Designing a minibinder for NADH-quinone oxidoreductase subunit E

The target is subunit E of bacterial NADH-quinone oxidoreductase, the respiratory enzyme also known as complex I. The site studied here combines a helical surface with neighboring loops and strands, and it is rich in arginine and histidine.

Target sequence: MTMNYDAETGAEIIGRFAARPEMLVQILHGFLEHYRCVPREAIPQIASALNLSRADVHGVVSFYHDFREHPPGDTVIRICQAESCQAMGSRALTEHAKKSLNIDFHQTSNDGTVTLEPVYCLGNCACSPAVMINDRIYGRVDNDRLDRLLAEGRG

Starting binder, 91 residues: GFRVDVWIPGDKDSDEYEVDVDVMDSDGNVVATHEETHSKSEIELEITMEFEDSDGNTKTAEVEVEIDPDYEFNDDYYDDDYITFPATVYN

Each candidate makes one or two substitutions in the incumbent, the best design so far, and is compared with it. All structures and outcomes come from computation, not experiment.

The first candidate is R3M. Binder R3, on the first strand, forms a salt bridge with target D56. Would the variant hurt the binder's predicted grip? Yes, badly, and the starting design stays. The model cannot place the variant on the target with confidence. Methionine has no charge to offer D56, so losing the salt bridge is a plausible cause.

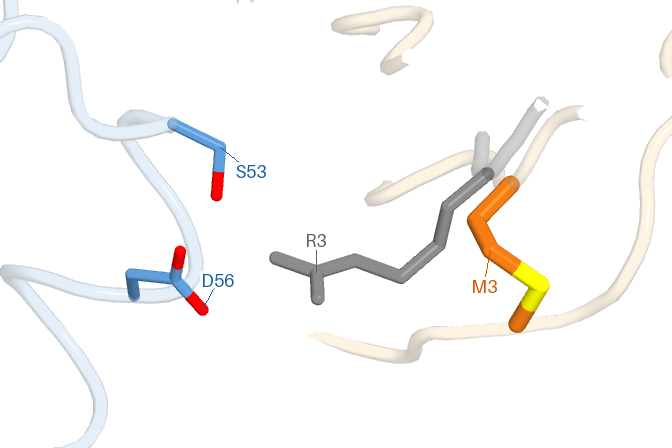
R3M near target S53 and D56, with the old side chain gray, the new one orange and target residues blue. Throughout, dashed lines are the polar contacts of just the one model drawn; the description keeps to bonds found in a majority of the models.

Binder M24, on the second strand, rests against target S53. In the model, does M24Q tighten or loosen the complex? It loosens it greatly, leaving no reliable bound arrangement, and is dropped. Glutamine is similar in length but polar, so this spot may prefer a greasy side chain.

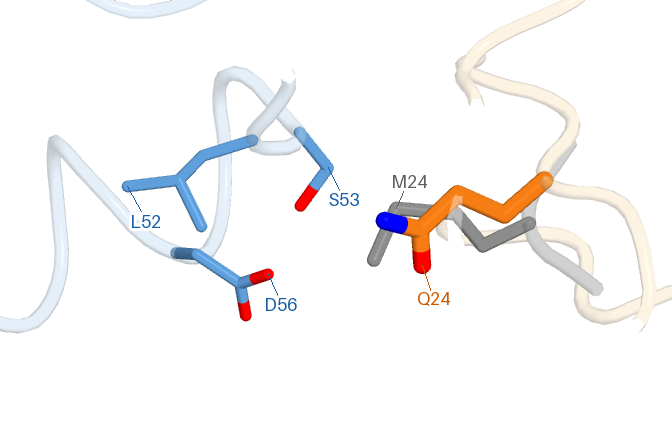
M24Q with target L52, S53 and D56.

Binder D75, in a long loop, lies against target H70 and makes a backbone hydrogen bond to target R40. What's the predicted binding verdict on D75S? Favorable: binding is stronger, and this becomes the incumbent. Serine only grazes target E69, H70, H106 and Q107. Its binder neighbor D76, however, trades an awkward charge proximity to target E69 for a backbone hydrogen bond with it, and gains a salt bridge to target R68. A small, neutral residue at 75 probably lets the loop settle better.

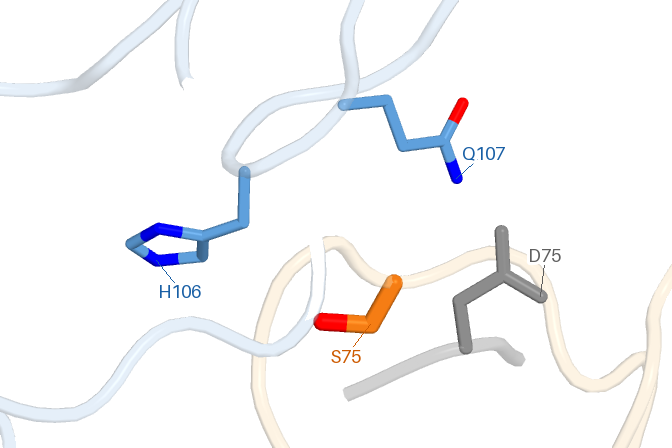
D75S with target H106 and Q107.

Next comes V30Q+K59Y. Binder V30, in a loop, makes a backbone hydrogen bond to target N51, while binder K59, on the fifth strand, has no lasting target contact. What happens to predicted affinity? It falls, and the incumbent stays. Q30 only brushes N51, Y59 makes no stable contact, and binder V21 loses its backbone hydrogen bond to target R54. This edge of the interface may have shifted, though either substitution could be responsible.

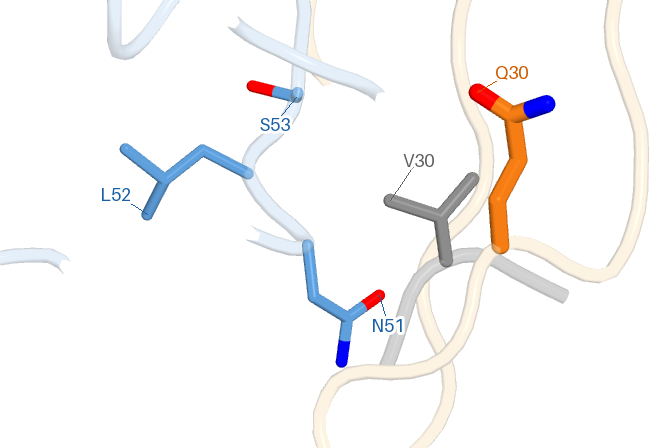
V30Q with target N51, L52 and S53.

In D11E+D76Y, binder D11 is a loop residue that just reaches target R40. Binder D76 has its salt bridge to target R68, hydrogen bonds to target E69, H106 and T108, and packing against target Q107. Does the pair compromise modelled binding? Yes, severely, and it is discarded. E11 remains marginal, Y76 finds no steady partner, and binder Y77 loses hold of target R68. The likelier culprit is the bulky, uncharged tyrosine replacing a well-connected aspartate.

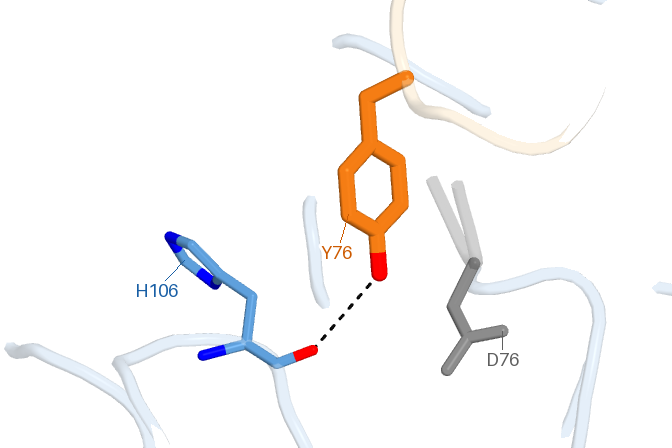
D76Y with target H106.

Binder G10 makes a backbone hydrogen bond to target R40, and binder D80 hydrogen-bonds to target H58. Both sit in loops. Would G10Q+D80P hurt the predicted grip? No, it improves it, and both substitutions join D75S in the incumbent. Q10 keeps the backbone bond, while P80 gives up H58 and lightly touches target S62. Binder W7 now hydrogen-bonds to H58 instead, binder E35 packs against target R54, and binder D76 against target H70. Replacing glycine and adding proline could each stiffen a loop, but their contributions cannot be separated.

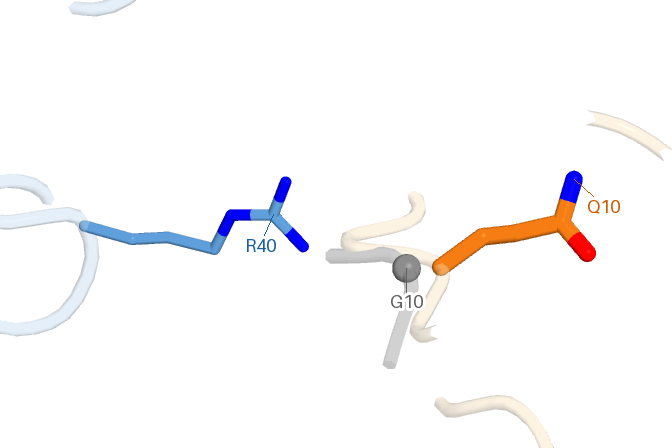
G10Q with target R40.

Binder V6, on the first strand, skims target A55, and binder D76 is engaged from target R68 to H70 and from H106 to T108. Does V6I+D76Y tighten or loosen the modelled complex? It loosens it sharply and is set aside. I6 is as peripheral as valine was, Y76 again has no stable contact, and binder N74 loses its backbone hydrogen bond to target Q107. Seeing this with a different partner substitution strengthens the case against tyrosine at 76.

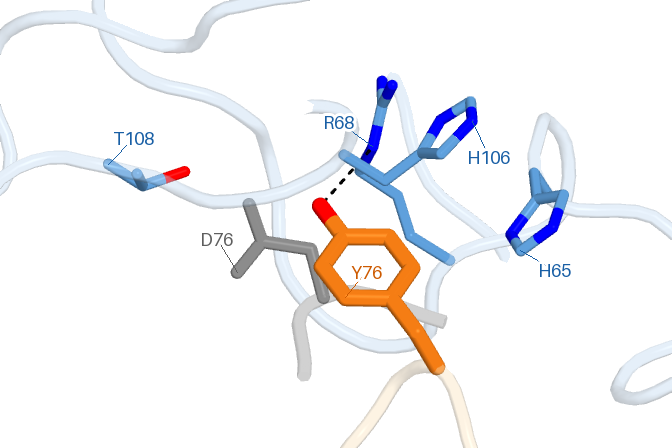
D76Y with target H65, R68, H106 and T108.

R3K+D20E alters the salt bridges from binder R3 to target D56 and from binder D20, on the second strand, to target R54. What's the computed verdict? Strongly unfavorable, with no trustworthy binding mode, so the incumbent stands. Both charges are preserved, but lysine lacks arginine's broad, flat tip, and glutamate reaches farther than aspartate. Geometry seems to matter at one or both positions.

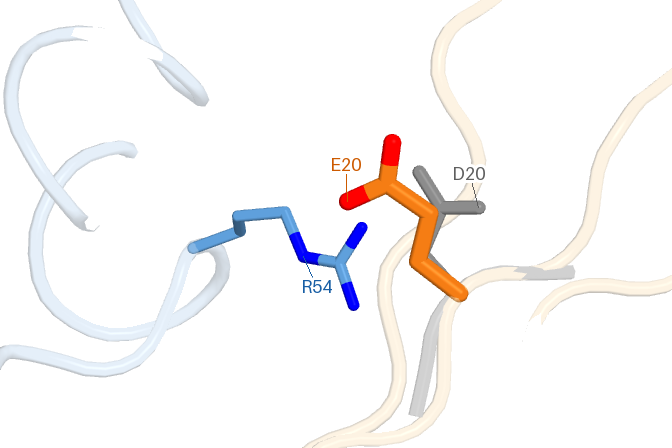
D20E with target R54.

Binder Q10 holds target R40 through a backbone hydrogen bond, and binder E35, on the third strand, packs and forms a salt bridge with target R54. What happens to expected affinity with Q10A+E35T? It drops steeply, and neither is kept. A10 retains the backbone bond, but T35 offers R54 only a neutral hydrogen bond. Binder W7 also loses its contacts with target R40 and P44 and its hydrogen bond to target H58. The missing charge is a reasonable suspect, although alanine may contribute.

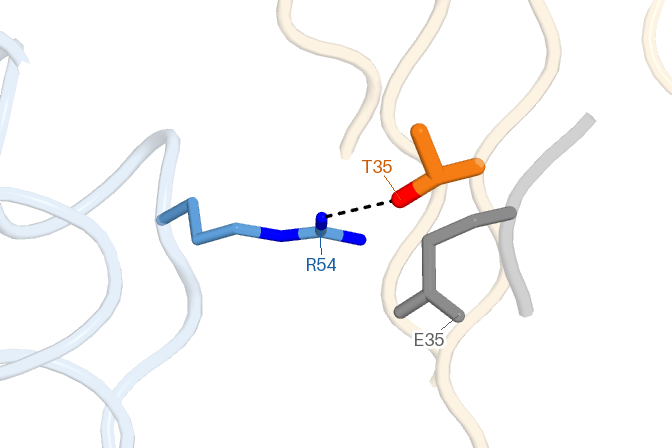
E35T with target R54.

Binder N74 makes a backbone hydrogen bond to target Q107, and binder S75 lightly touches target H70, H106 and Q107. Does N74D+S75N compromise predicted binding? Yes, it weakens it, and the incumbent remains. D74 keeps the bond and N75 packs against H106, but binder D76 loses its hydrogen bond to the backbone of target T108. Extra charge or extra bulk may nudge this acidic loop out of position.

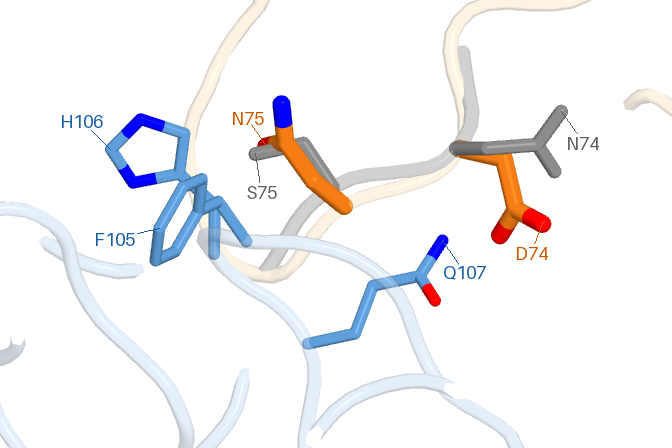
N74D+S75N with target F105, H106 and Q107.

Binder D22, on the second strand, rests on target S53 and grips target R54 by both charge and backbone. Binder D76 holds target R68 and the strand around target T108. Would D22E+D76L hurt the modelled grip? Yes, greatly: no dependable complex emerges, and the pair is dropped. Glutamate may be too long for the fit at R54, and leucine can form neither a salt bridge nor side-chain hydrogen bonds. Either could explain the result.

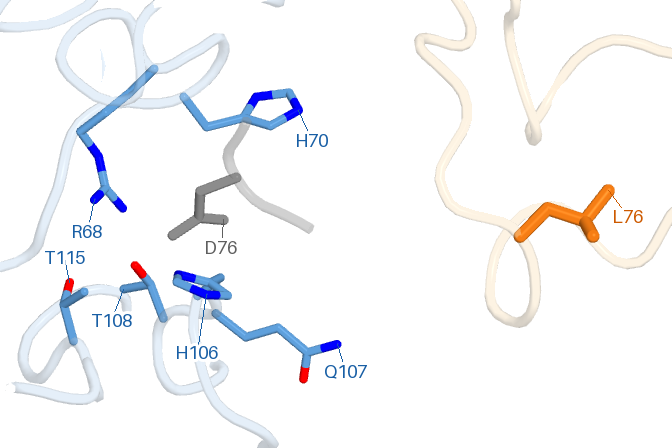
D76L with target R68, H70, H106, Q107, T108 and T115.

G28T+Y78W changes two loop residues. Binder G28 grazes target N51. Binder Y78 hydrogen-bonds to the backbone of target V38, P39 and R40 and nestles among target I43, H58, V61, S62, R68 and E69. Does the modelled complex tighten or loosen? Neither appreciably, so the incumbent stays. T28 remains peripheral. W78 fills the same pocket, adds packing with target R40 and F67, and bonds to the backbone of V38 and R68. Binder W7, meanwhile, loses its R40 packing and H58 hydrogen bond, so gains and losses may cancel.

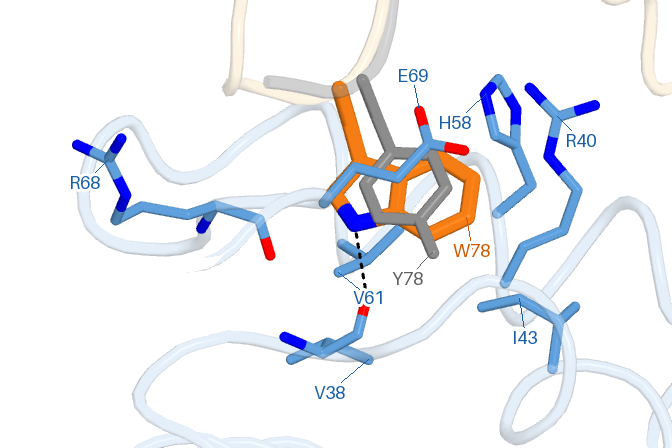
Y78W with target V38, R40, I43, H58, V61, R68 and E69.

Binder Y77 lies against target H65, F67, R68, H106 and E117, hydrogen-bonding to R68 and E117. What's the predicted verdict on Y77P? Very unfavorable, and it is not carried forward. Proline only brushes target R40, H58 and E69, while binder N74 and D76 lose contacts too. It removes the aromatic ring and hydroxyl and constrains the backbone, which probably disrupts the whole loop.

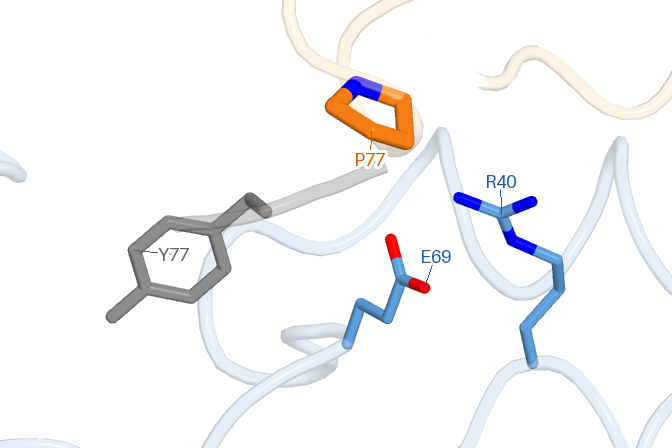
Y77P with target R40 and E69.

Binder P9, in the loop after the first strand, presses against target R40. What happens to predicted affinity with P9L? It falls, so proline stays. Leucine still packs there, and binder D11 gains a salt bridge to R40, but binder Q10 loses its backbone bond to that arginine and binder D76 its bond to the target T108 backbone. Proline's rigidity may be what holds the local backbone in place.

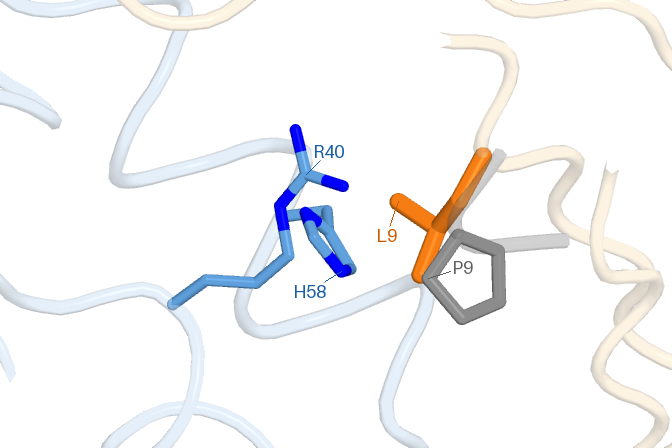
P9L with target R40 and H58.

Binder Y82, another loop residue, leans on target H58. Does Y82F compromise computed binding? No, binding is essentially intact, and with no gain the incumbent is retained. Phenylalanine makes only light contact with target H58 and G59, suggesting that the hydroxyl and the closer packing add little.

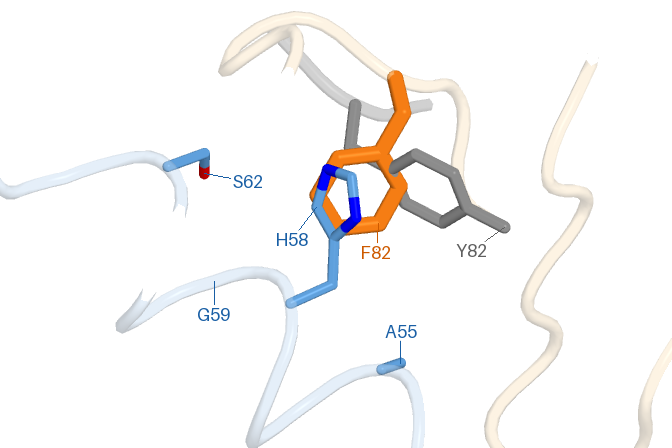
Y82F with target A55, H58, G59 and S62.

The best design is therefore G10Q+D75S+D80P, with a confidently modelled interface and much stronger predicted binding than the start.

Final sequence: GFRVDVWIPQDKDSDEYEVDVDVMDSDGNVVATHEETHSKSEIELEITMEFEDSDGNTKTAEVEVEIDPDYEFNSDYYDPDYITFPATVYN

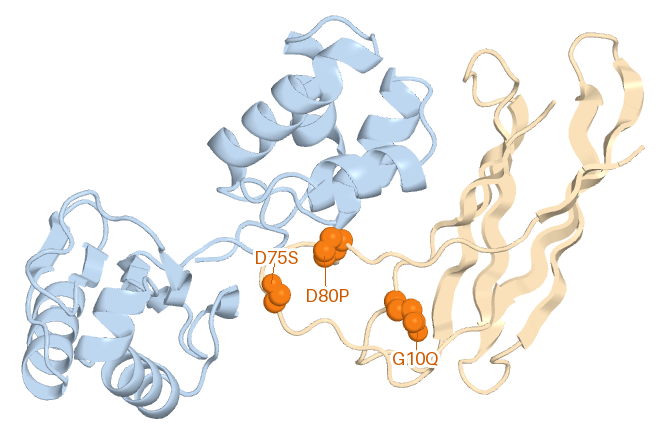
The final complex, with the target pale blue, the binder pale orange and side chains that differ from the start as orange spheres.

So what does this target want? On the binder's strands, the predictions favor acidic D20, D22 and E35 around target R54, arginine at 3 opposite target D56, and methionine at 24 against target S53. Binder W7 supplies a broad aromatic surface between target R40 and H58, though it was never varied, and rigid P9 suits the adjoining loop. In the long loop, they favor a small neutral residue at 75, aspartate at 76 for target R68 and T108, tyrosine at 77, and a large aromatic at 78. Q10 and P80 are supported as a pair, while binder positions 28 and 82 look tolerant.

The predictions argue against removing salt-bridging charges, putting bulky uncharged residues at 76, or placing proline at 77. They also caution against assuming that a swap is safe because it keeps the charge, and against judging a substitution by its own contacts alone, since the important changes often appear at its neighbors.